# A nanobody against a Streptomyces repressor

The surface this nanobody covers is largely helical, with leucines and threonines set among charged side chains and flanked by loops. It belongs to the lactose phosphotransferase system repressor of an unclassified Streptomyces.

Target sequence: MPRAQRTPGRGLPCEERRELIAGTVRTKGRVRVADLVRELGVSRMTIHRDLQHLDARGLVRRIRSGADSVDPVGPPDPVGPVDPTASTAPAA

Starting nanobody: QVQLQESGGGLVQAGGSLRLSCAASGRTSDILAMGWFRQAPGTEREFVAAIMRSSGNTYYADSVKGRFTISIDKAKNTVYLQMNSLKPEDTAVYYCAAYALFSETPLKTYWGQGTQVTVSS

Predicted starting complex, target first:
């Protein structure tokens, strides 16, 4: 059995990892950073970057410790740059 | 909850071809993606190829692009790795991986036992 941990640069390619995360969020409604780190074998920083990327594309909504699903037909970006009360955890 | 069985490894001369298979059993409808990793003695395990079950999107390590092709037979829950133009540096144990999402658990990774591929010069 291979070791459960992946080393940086030898794990899943970034785009596959992101597609897998988005599919998980769509199916489960929510994912936790800790689960993704453990199962995908990458650092917390890598997962946070993935979630930031997916959030910017409207594929997930970042929350504390993970991400939630978005509505299938919701707006891809909020109009205007500003909701300062939601800047660290964008609202749906 | 998912069991993976690899087959198709063996000894082949450089320039030759092999086809690996990985059959999944158990709760296979919950598999989101399947793929292959490899590990040569004294090295870290490295990604080889993967396929997303639903979209059919495929991904390859740079070292195998153009030579290896991953495919899936969804009806048989089996992923294949066609390996052409094999080189001695492809020598490794090849492990099948599956990424599954069950309703009661978070994303879970499953591994096969590995199959040896040896490419002689």
């Amino acid at each position: 059995m291979p070791r459960a941990q992946r080393t940086p640069g030898r794990g899943l390619p970034c785009e596959e990892r992101r597609e897998l995360i988005a599919g998980t969020v769509r199916t489960k409604g929510r994912v936790r950073v800790a689960d993704l780190v453990r199962e995908l074998g990458v650092s917390r920083m890598t997962i946070h970057r993935d979630l930031q990327h997916l959030d910017a594309r409207g594929l997930v909504r970042r929350i504390r410790s993970g991400a939630d699903s978005v509505d299938p037909v919701g707006p891809p970006d909020p109009v205007g740059p500003v909701d300062p009360t939601a800047s660290t955890a964008p609202a749906a | 909850q998912v069991q993976l069985q690899e087959s198709g490894g063996g000894l082949v001369q450089a320039g030759g071809s092999l086809r690996l298979s990985c059959a999944a059993s158990g709760r296979t409808s919950d598999i989101l993606a399947m793929g292959w990793f490899r590990q040569a003695p004294g090295t870290e395990r490295e990604f080889v190829a993967a396929i997303m079950r639903s979209s059919g999107n495929t991904y390859y390590a740079d070292s195998v692009k153009g030579r290896f092709t991953i495919s899936i037979d969804k009806a048989k829950n089996t992923v294949y790795l066609q390996m052409n133009s094999l080189k001695p540096e492809d020598t490794a144990v090849y492990y099948c991986a599956a990424y599954a999402l069950f309703s009661e658990t978070p994303l879970k990774t499953y591994w096969g036992q590995g199959t040896q591929v040896t490419v002689s010069s």

Every structure and every effect on binding described here comes from computation, not experiment. Numbering runs sequentially along each chain and follows no antibody scheme. Each step mutates the binder and is compared with the current lead, the best design so far, which at first is the starting nanobody.

## CDR1 and CDR3 at the helical face

The binder's A33, in CDR1, only grazes the target's E16 and L20, and K108, in CDR3, only grazes the target's E39. Which way does A33L/K108D shift affinity? Downward, by prediction, and the pair is dropped. The variant has no reliable pose. Leucine may crowd a small space, or aspartate may repel the nearby glutamate, but the two effects cannot be separated.

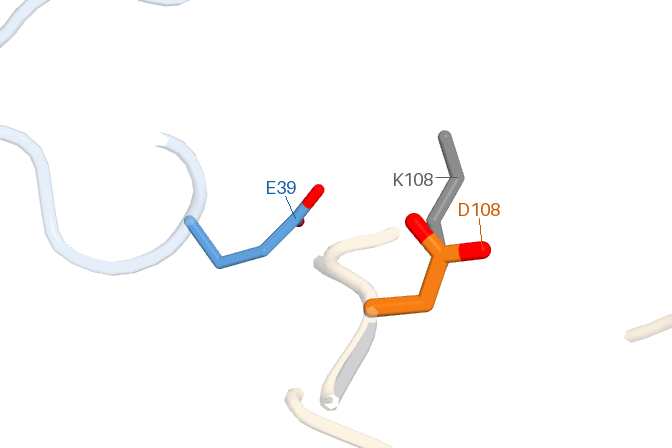
K108D beside target E39, with the variant laid onto the earlier design's pose, the old side chain gray, the new one orange and target residues blue. Only one of the repeated predictions is pictured each time, with dashes for its possible hydrogen bonds; the description keeps to bonds found in a majority of the models.

In CDR3, P106 rests against the target's D35. Does P106K compromise binding? Yes, it is predicted to, so proline stays. No dependable pose emerges to explain why, though a lysine might sit poorly near the target's basic K28 and R38.

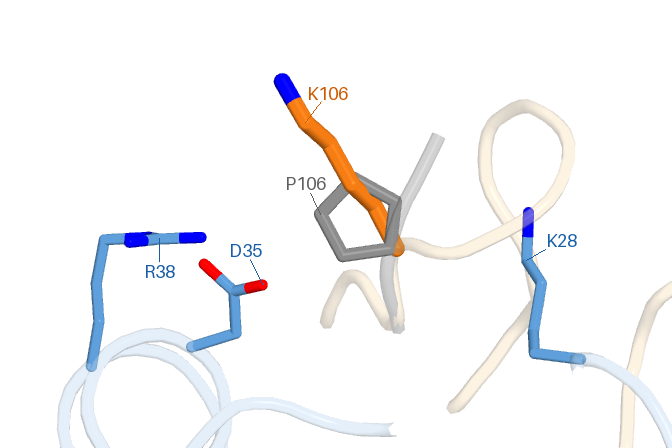
P106K laid onto the earlier design's pose, with target K28, D35 and R38.

Nearby, the binder's S103 makes a backbone hydrogen bond to the target's K28. After S103I, how well does the nanobody bind? Probably about as well as before, and the current lead stands. The pose is too uncertain to show what isoleucine touches.

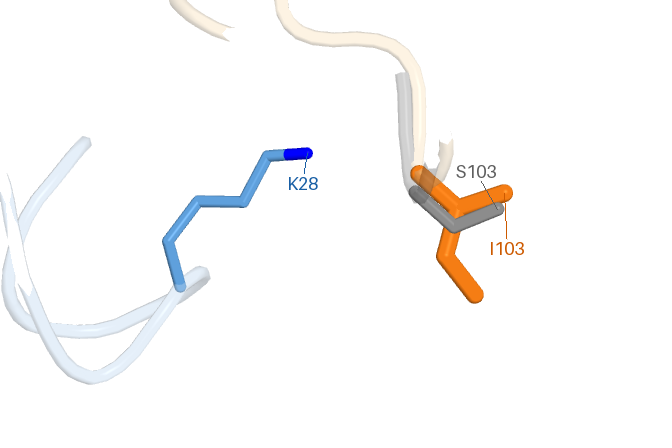
S103I with target K28.

T105, in the same loop, also bonds to the target's K28 through its backbone. Does T105N make a stronger binder, a weaker one, or no change? No change is predicted, and it is not kept. Asparagine hardly reaches that lysine, the binder's L107 leaves target L20, and framework E44 loses target T7 and its salt bridge to target R10. These contacts seem to matter little here.

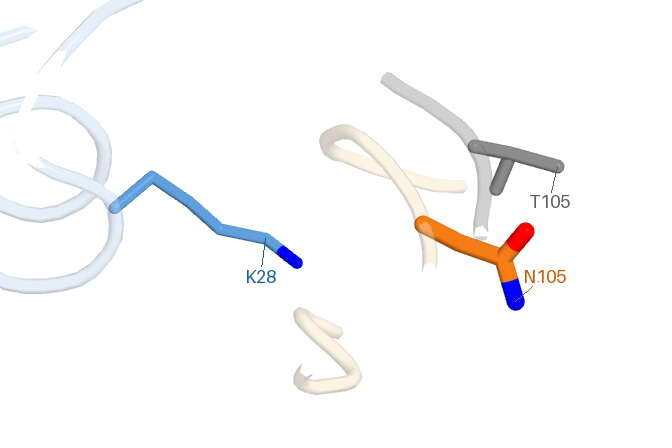
T105N with target K28.

## CDR2 and the body of CDR3

The binder's S55, in CDR2, hydrogen-bonds to the target's E19, while S103 has its backbone bond to target K28. In which direction does S55D/S103D move affinity? Neither; it is likely unchanged, and the pair is set aside. D55 puts a negative charge close to the glutamate, and D103 keeps the backbone bond without forming a salt bridge. Each could be neutral, or their effects could cancel.

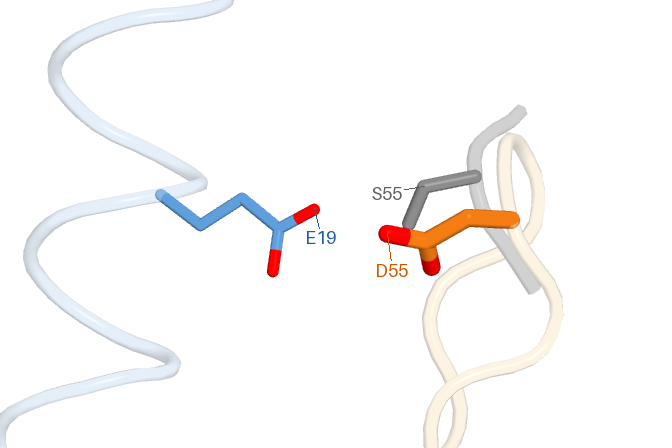
S55D with target E19.

Y99, in CDR3, lies against the target's L12, L20 and L40. Does Y99E, joined by S103E at the position bonded to target K28, compromise binding? Yes, according to the prediction, and neither is kept. There is no trustworthy pose. Placing a charge among leucines is a plausible cost, although the pairing prevents assigning blame.

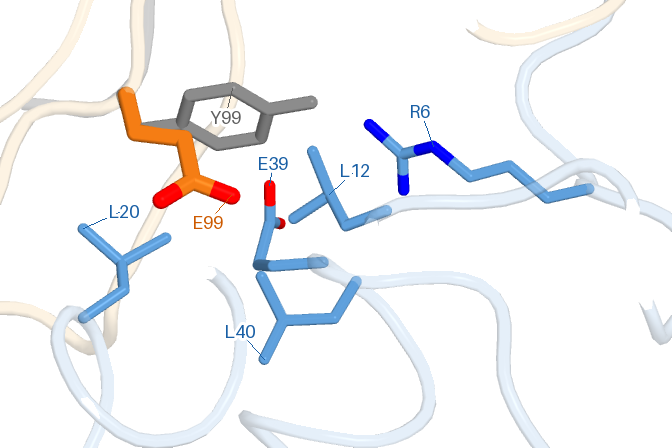
Y99E laid onto the earlier design's pose, with target R6, L12, L20, E39 and L40.

F102, also in CDR3, meets the target through a backbone hydrogen bond to K28. How well does the nanobody bind after F102N? Probably far better, and this becomes the current lead. Yet asparagine scarcely touches the target. The binder's S103 and T105 also lose their backbone bonds to target K28, and P106 shifts from target D35 onto that lysine. Binder L32 gains target T24, and binder K108 settles against target E39. No direct contact explains the gain; perhaps replacing the bulky ring lets the loop seat differently.

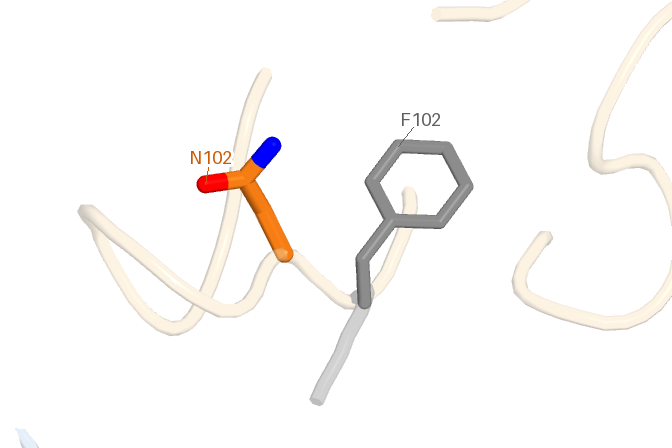
F102N, with no target residue close enough to be drawn.

The binder's S103 now only brushes the target's K28. Is S103D a stronger binder, a weaker one, or the same? Stronger, by prediction, and it joins F102N in the current lead. Aspartate forms a salt bridge with the lysine, which apparently outweighs binder L32 losing target T24. The same mutation formed no such bridge when paired with S55D, so its benefit may depend on the loop arrangement that comes with N102.

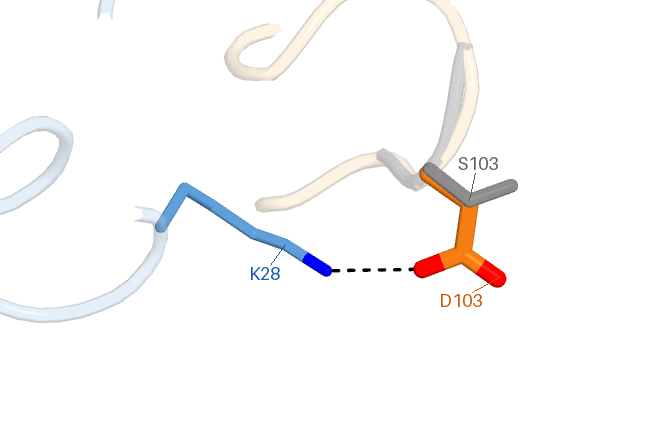
S103D with target K28.

## Around the target's E19 and L20

N57, in CDR2, hydrogen-bonds to the target's E19. Which way does N57S push affinity? Likely neither way, so asparagine remains. The shorter serine makes no lasting contact, and the binder's Y59 slips off target E15. With other CDR2 side chains bonding to the same glutamate, this bond may be redundant.

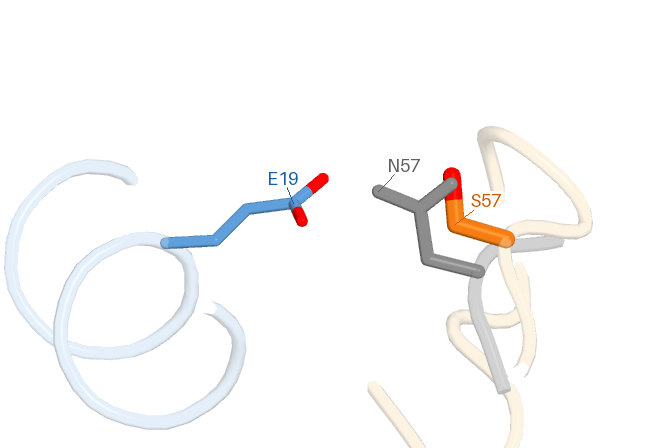
N57S with target E19.

In CDR1, L32 leans on the target's L20. Does L32Q weaken binding? No, it is predicted to match the current lead, which stays. Glutamine still lies against the leucine, though the binder's N57 loses its bond to target E19. The contact may be exposed enough to accept a polar tip.

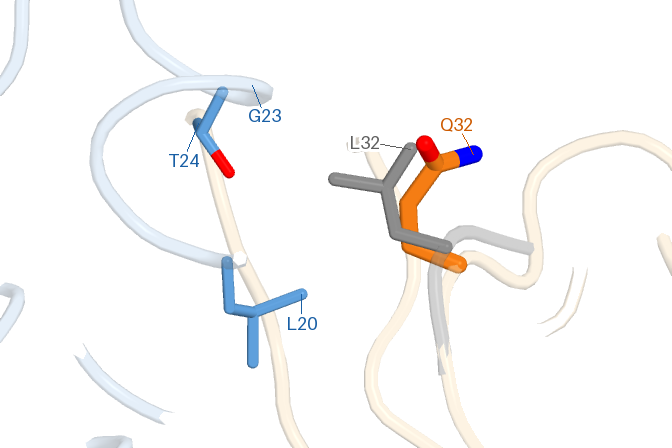
L32Q with target L20, G23 and T24.

The binder's L107, in CDR3, sits against the target's T24 and L40. After L107V, how well does it bind? Probably far less well, and leucine is retained. Valine keeps the threonine but no longer reaches target L40. New contacts from binder L32 to target T24 and from binder P106 to target V31 do not make up for it. Both side chains are hydrophobic, so length and shape are the likely issue.

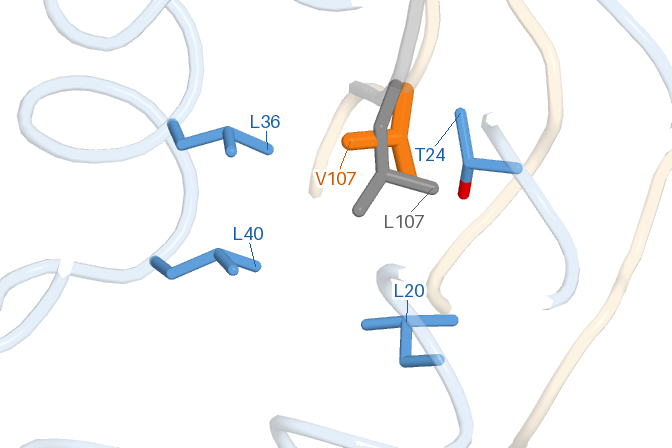
L107V with target L20, T24, L36 and L40.

Y59, in CDR2, covers the target's E15 and E16 and hydrogen-bonds to its E19. Where does Y59L belong: stronger, weaker or unchanged? Among the weaker binders, by prediction, and it is discarded. Leucine touches target P13 and E16, and framework F37 picks up target R10, but neither position 59 nor binder N57 bonds to target E19 any longer. Tyrosine probably suits this acidic patch because it offers both a broad ring and a hydroxyl.

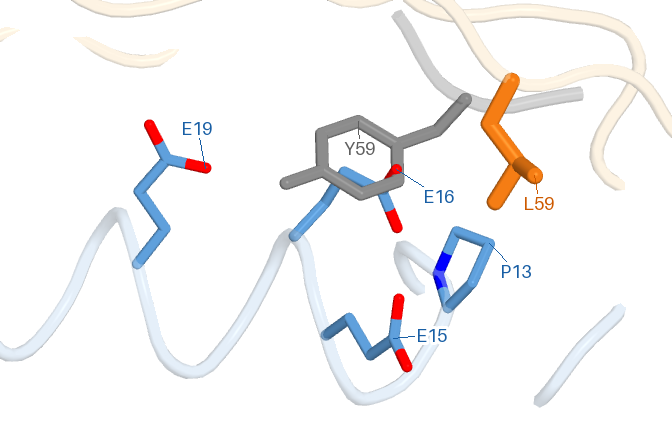
Y59L with target P13, E15, E16 and E19.

The binder's Y99 still touches the target's L12, L20 and L40. Does Y99W move affinity up or down? Likely neither, and the current lead holds. Tryptophan keeps the first two leucines and lets go of target L40, which suggests that this position can take a different ring without reaching the whole cluster.

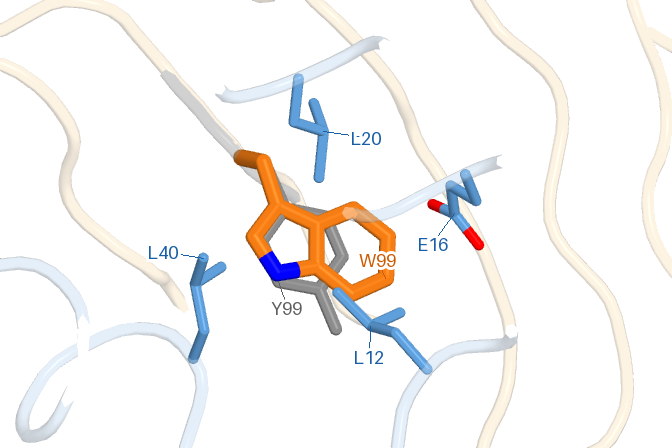
Y99W with target L12, E16, L20 and L40.

## The polar borders of the site

L101, in CDR3, stretches across the target's T24, T27 and K28. Does L101A compromise binding? Yes, the predicted loss is large, and leucine stays. Alanine touches only the lysine. Although binder L32 regains target T24, binder D103 loses its salt bridge, and binder T105 and K108 leave target D35 and E39, respectively. The leucine seems both to cover the helix and to hold the rest of the loop in place.

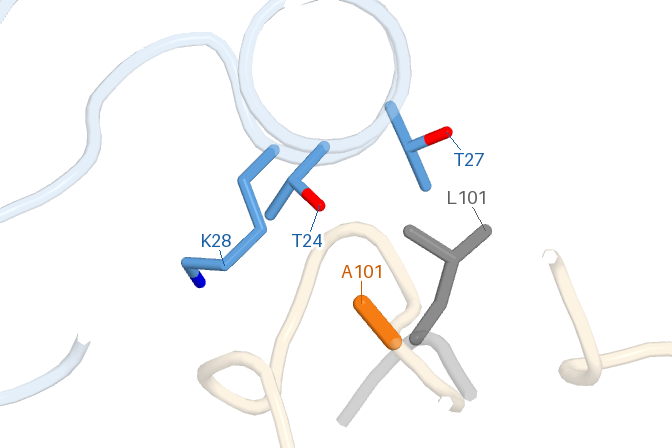
L101A with target T24, T27 and K28.

Back in CDR2, S55 hydrogen-bonds to the target's E19. How well does the nanobody bind after S55E? Probably about as well as before, and serine remains. The bond gives way to a close approach of like charges, with no evident penalty. The contacts do not explain this tolerance, though surrounding water could soften the repulsion.

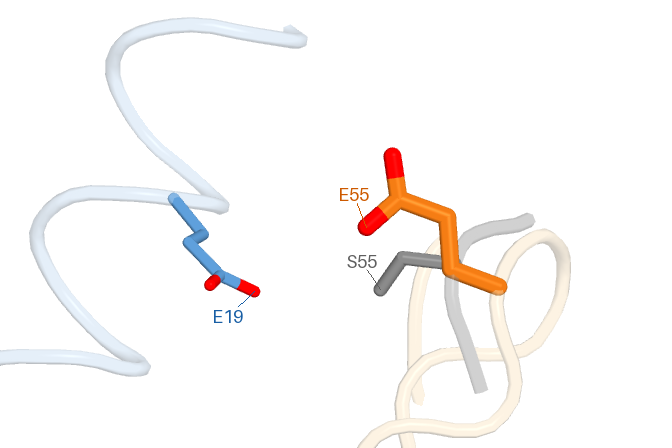
S55E with target E19.

In CDR3, T105 now rests on the target's D35, while T109 hydrogen-bonds to the target's E39 through its own backbone and also bonds to that residue's backbone. Is T105F/T109N stronger, weaker or unchanged? Weaker, by prediction, and the pair is dropped. Phenylalanine lies against target R38 instead, N109 keeps only the bond from its own backbone, and framework F47 gains a backbone bond with target R10. The lost bond to target E39 may be the cost, but either mutation could be responsible.

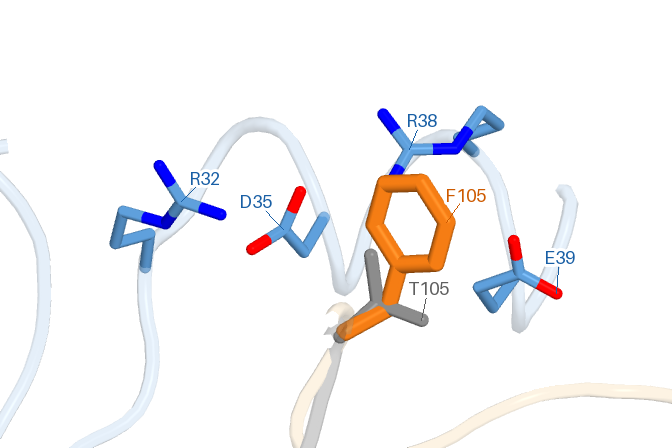
T105F with target R32, D35, R38 and E39.

The binder's Y99 lies on target L12, L20 and L40, and its P106 on target K28. Which way does Y99H/P106Y shift affinity? Upward, by prediction, and both enter the current lead. Histidine keeps target L12 and L20, while the new tyrosine spreads over target K28, R30, V31 and R32. In the framework, E46 packs against target R10, and F47 gains target G11 and moves its backbone bond from target G9 to R10. Binder L107 leaves target T24. A ring lying along lysine and arginine side chains is an appealing explanation, but neither mutation is tested alone.

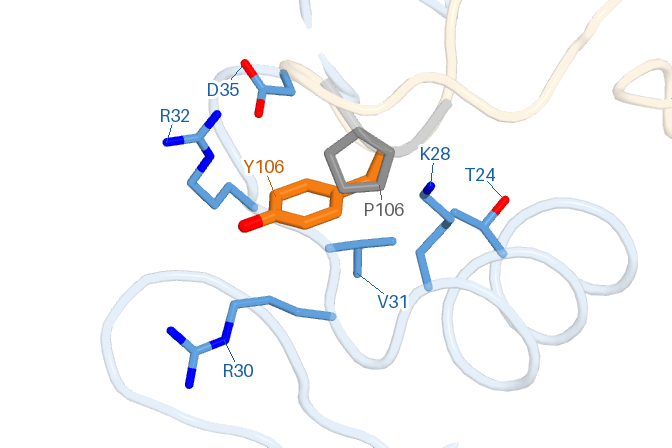
P106Y with target T24, K28, R30, V31, R32 and D35.

## What this surface asks of a binder

The best design overall carries Y99H, F102N, S103D and P106Y, all in CDR3. It is predicted to bind far better than the starting nanobody, and its interface is modelled with confidence.

Final sequence: QVQLQESGGGLVQAGGSLRLSCAASGRTSDILAMGWFRQAPGTEREFVAAIMRSSGNTYYADSVKGRFTISIDKAKNTVYLQMNSLKPEDTAVYYCAAHALNDETYLKTYWGQGTQVTVSS

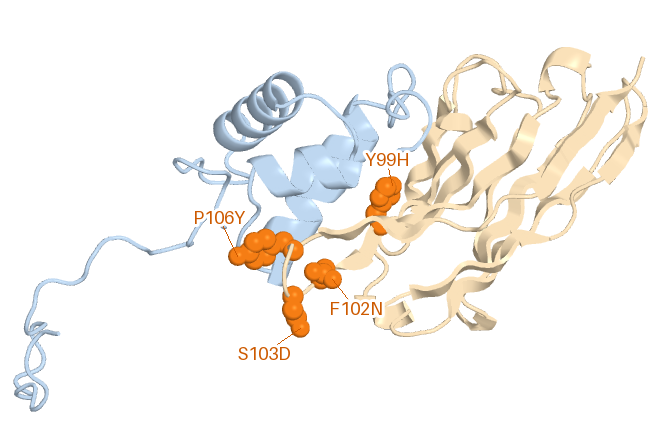
The whole final complex, with the target pale blue, the binder pale orange and the side chains that differ from the start as orange spheres.

The predictions favor full-length leucines at binder positions 101 and 107, the first across target T24, T27 and K28 and the second reaching target L40. Shortening either brings the largest predicted losses. They also favor tyrosine at binder position 59, with its ring and hydroxyl on the acidic patch around target E19, and a ring at position 99 against target L12 and L20.

Within CDR3, asparagine is preferred to phenylalanine at 102, and in that setting an aspartate at 103 pairs with target K28. Tyrosine at 106 is favored together with histidine at 99. Threonine at 109, bonded to target E39, is worth keeping, though the evidence comes from a paired change. Binder positions 32, 55 and 57 tolerate the substitutions tried, and the framework's E46 and F47 hold the target loop around R10 without having been varied.

Beyond trimming the two CDR3 leucines, the predictions argue against leucine at binder position 59 and lysine at 106. Less certainly, since each comes with a second mutation, they argue against acidic side chains at binder position 99, among the target's leucines, and at 108, beside its E39.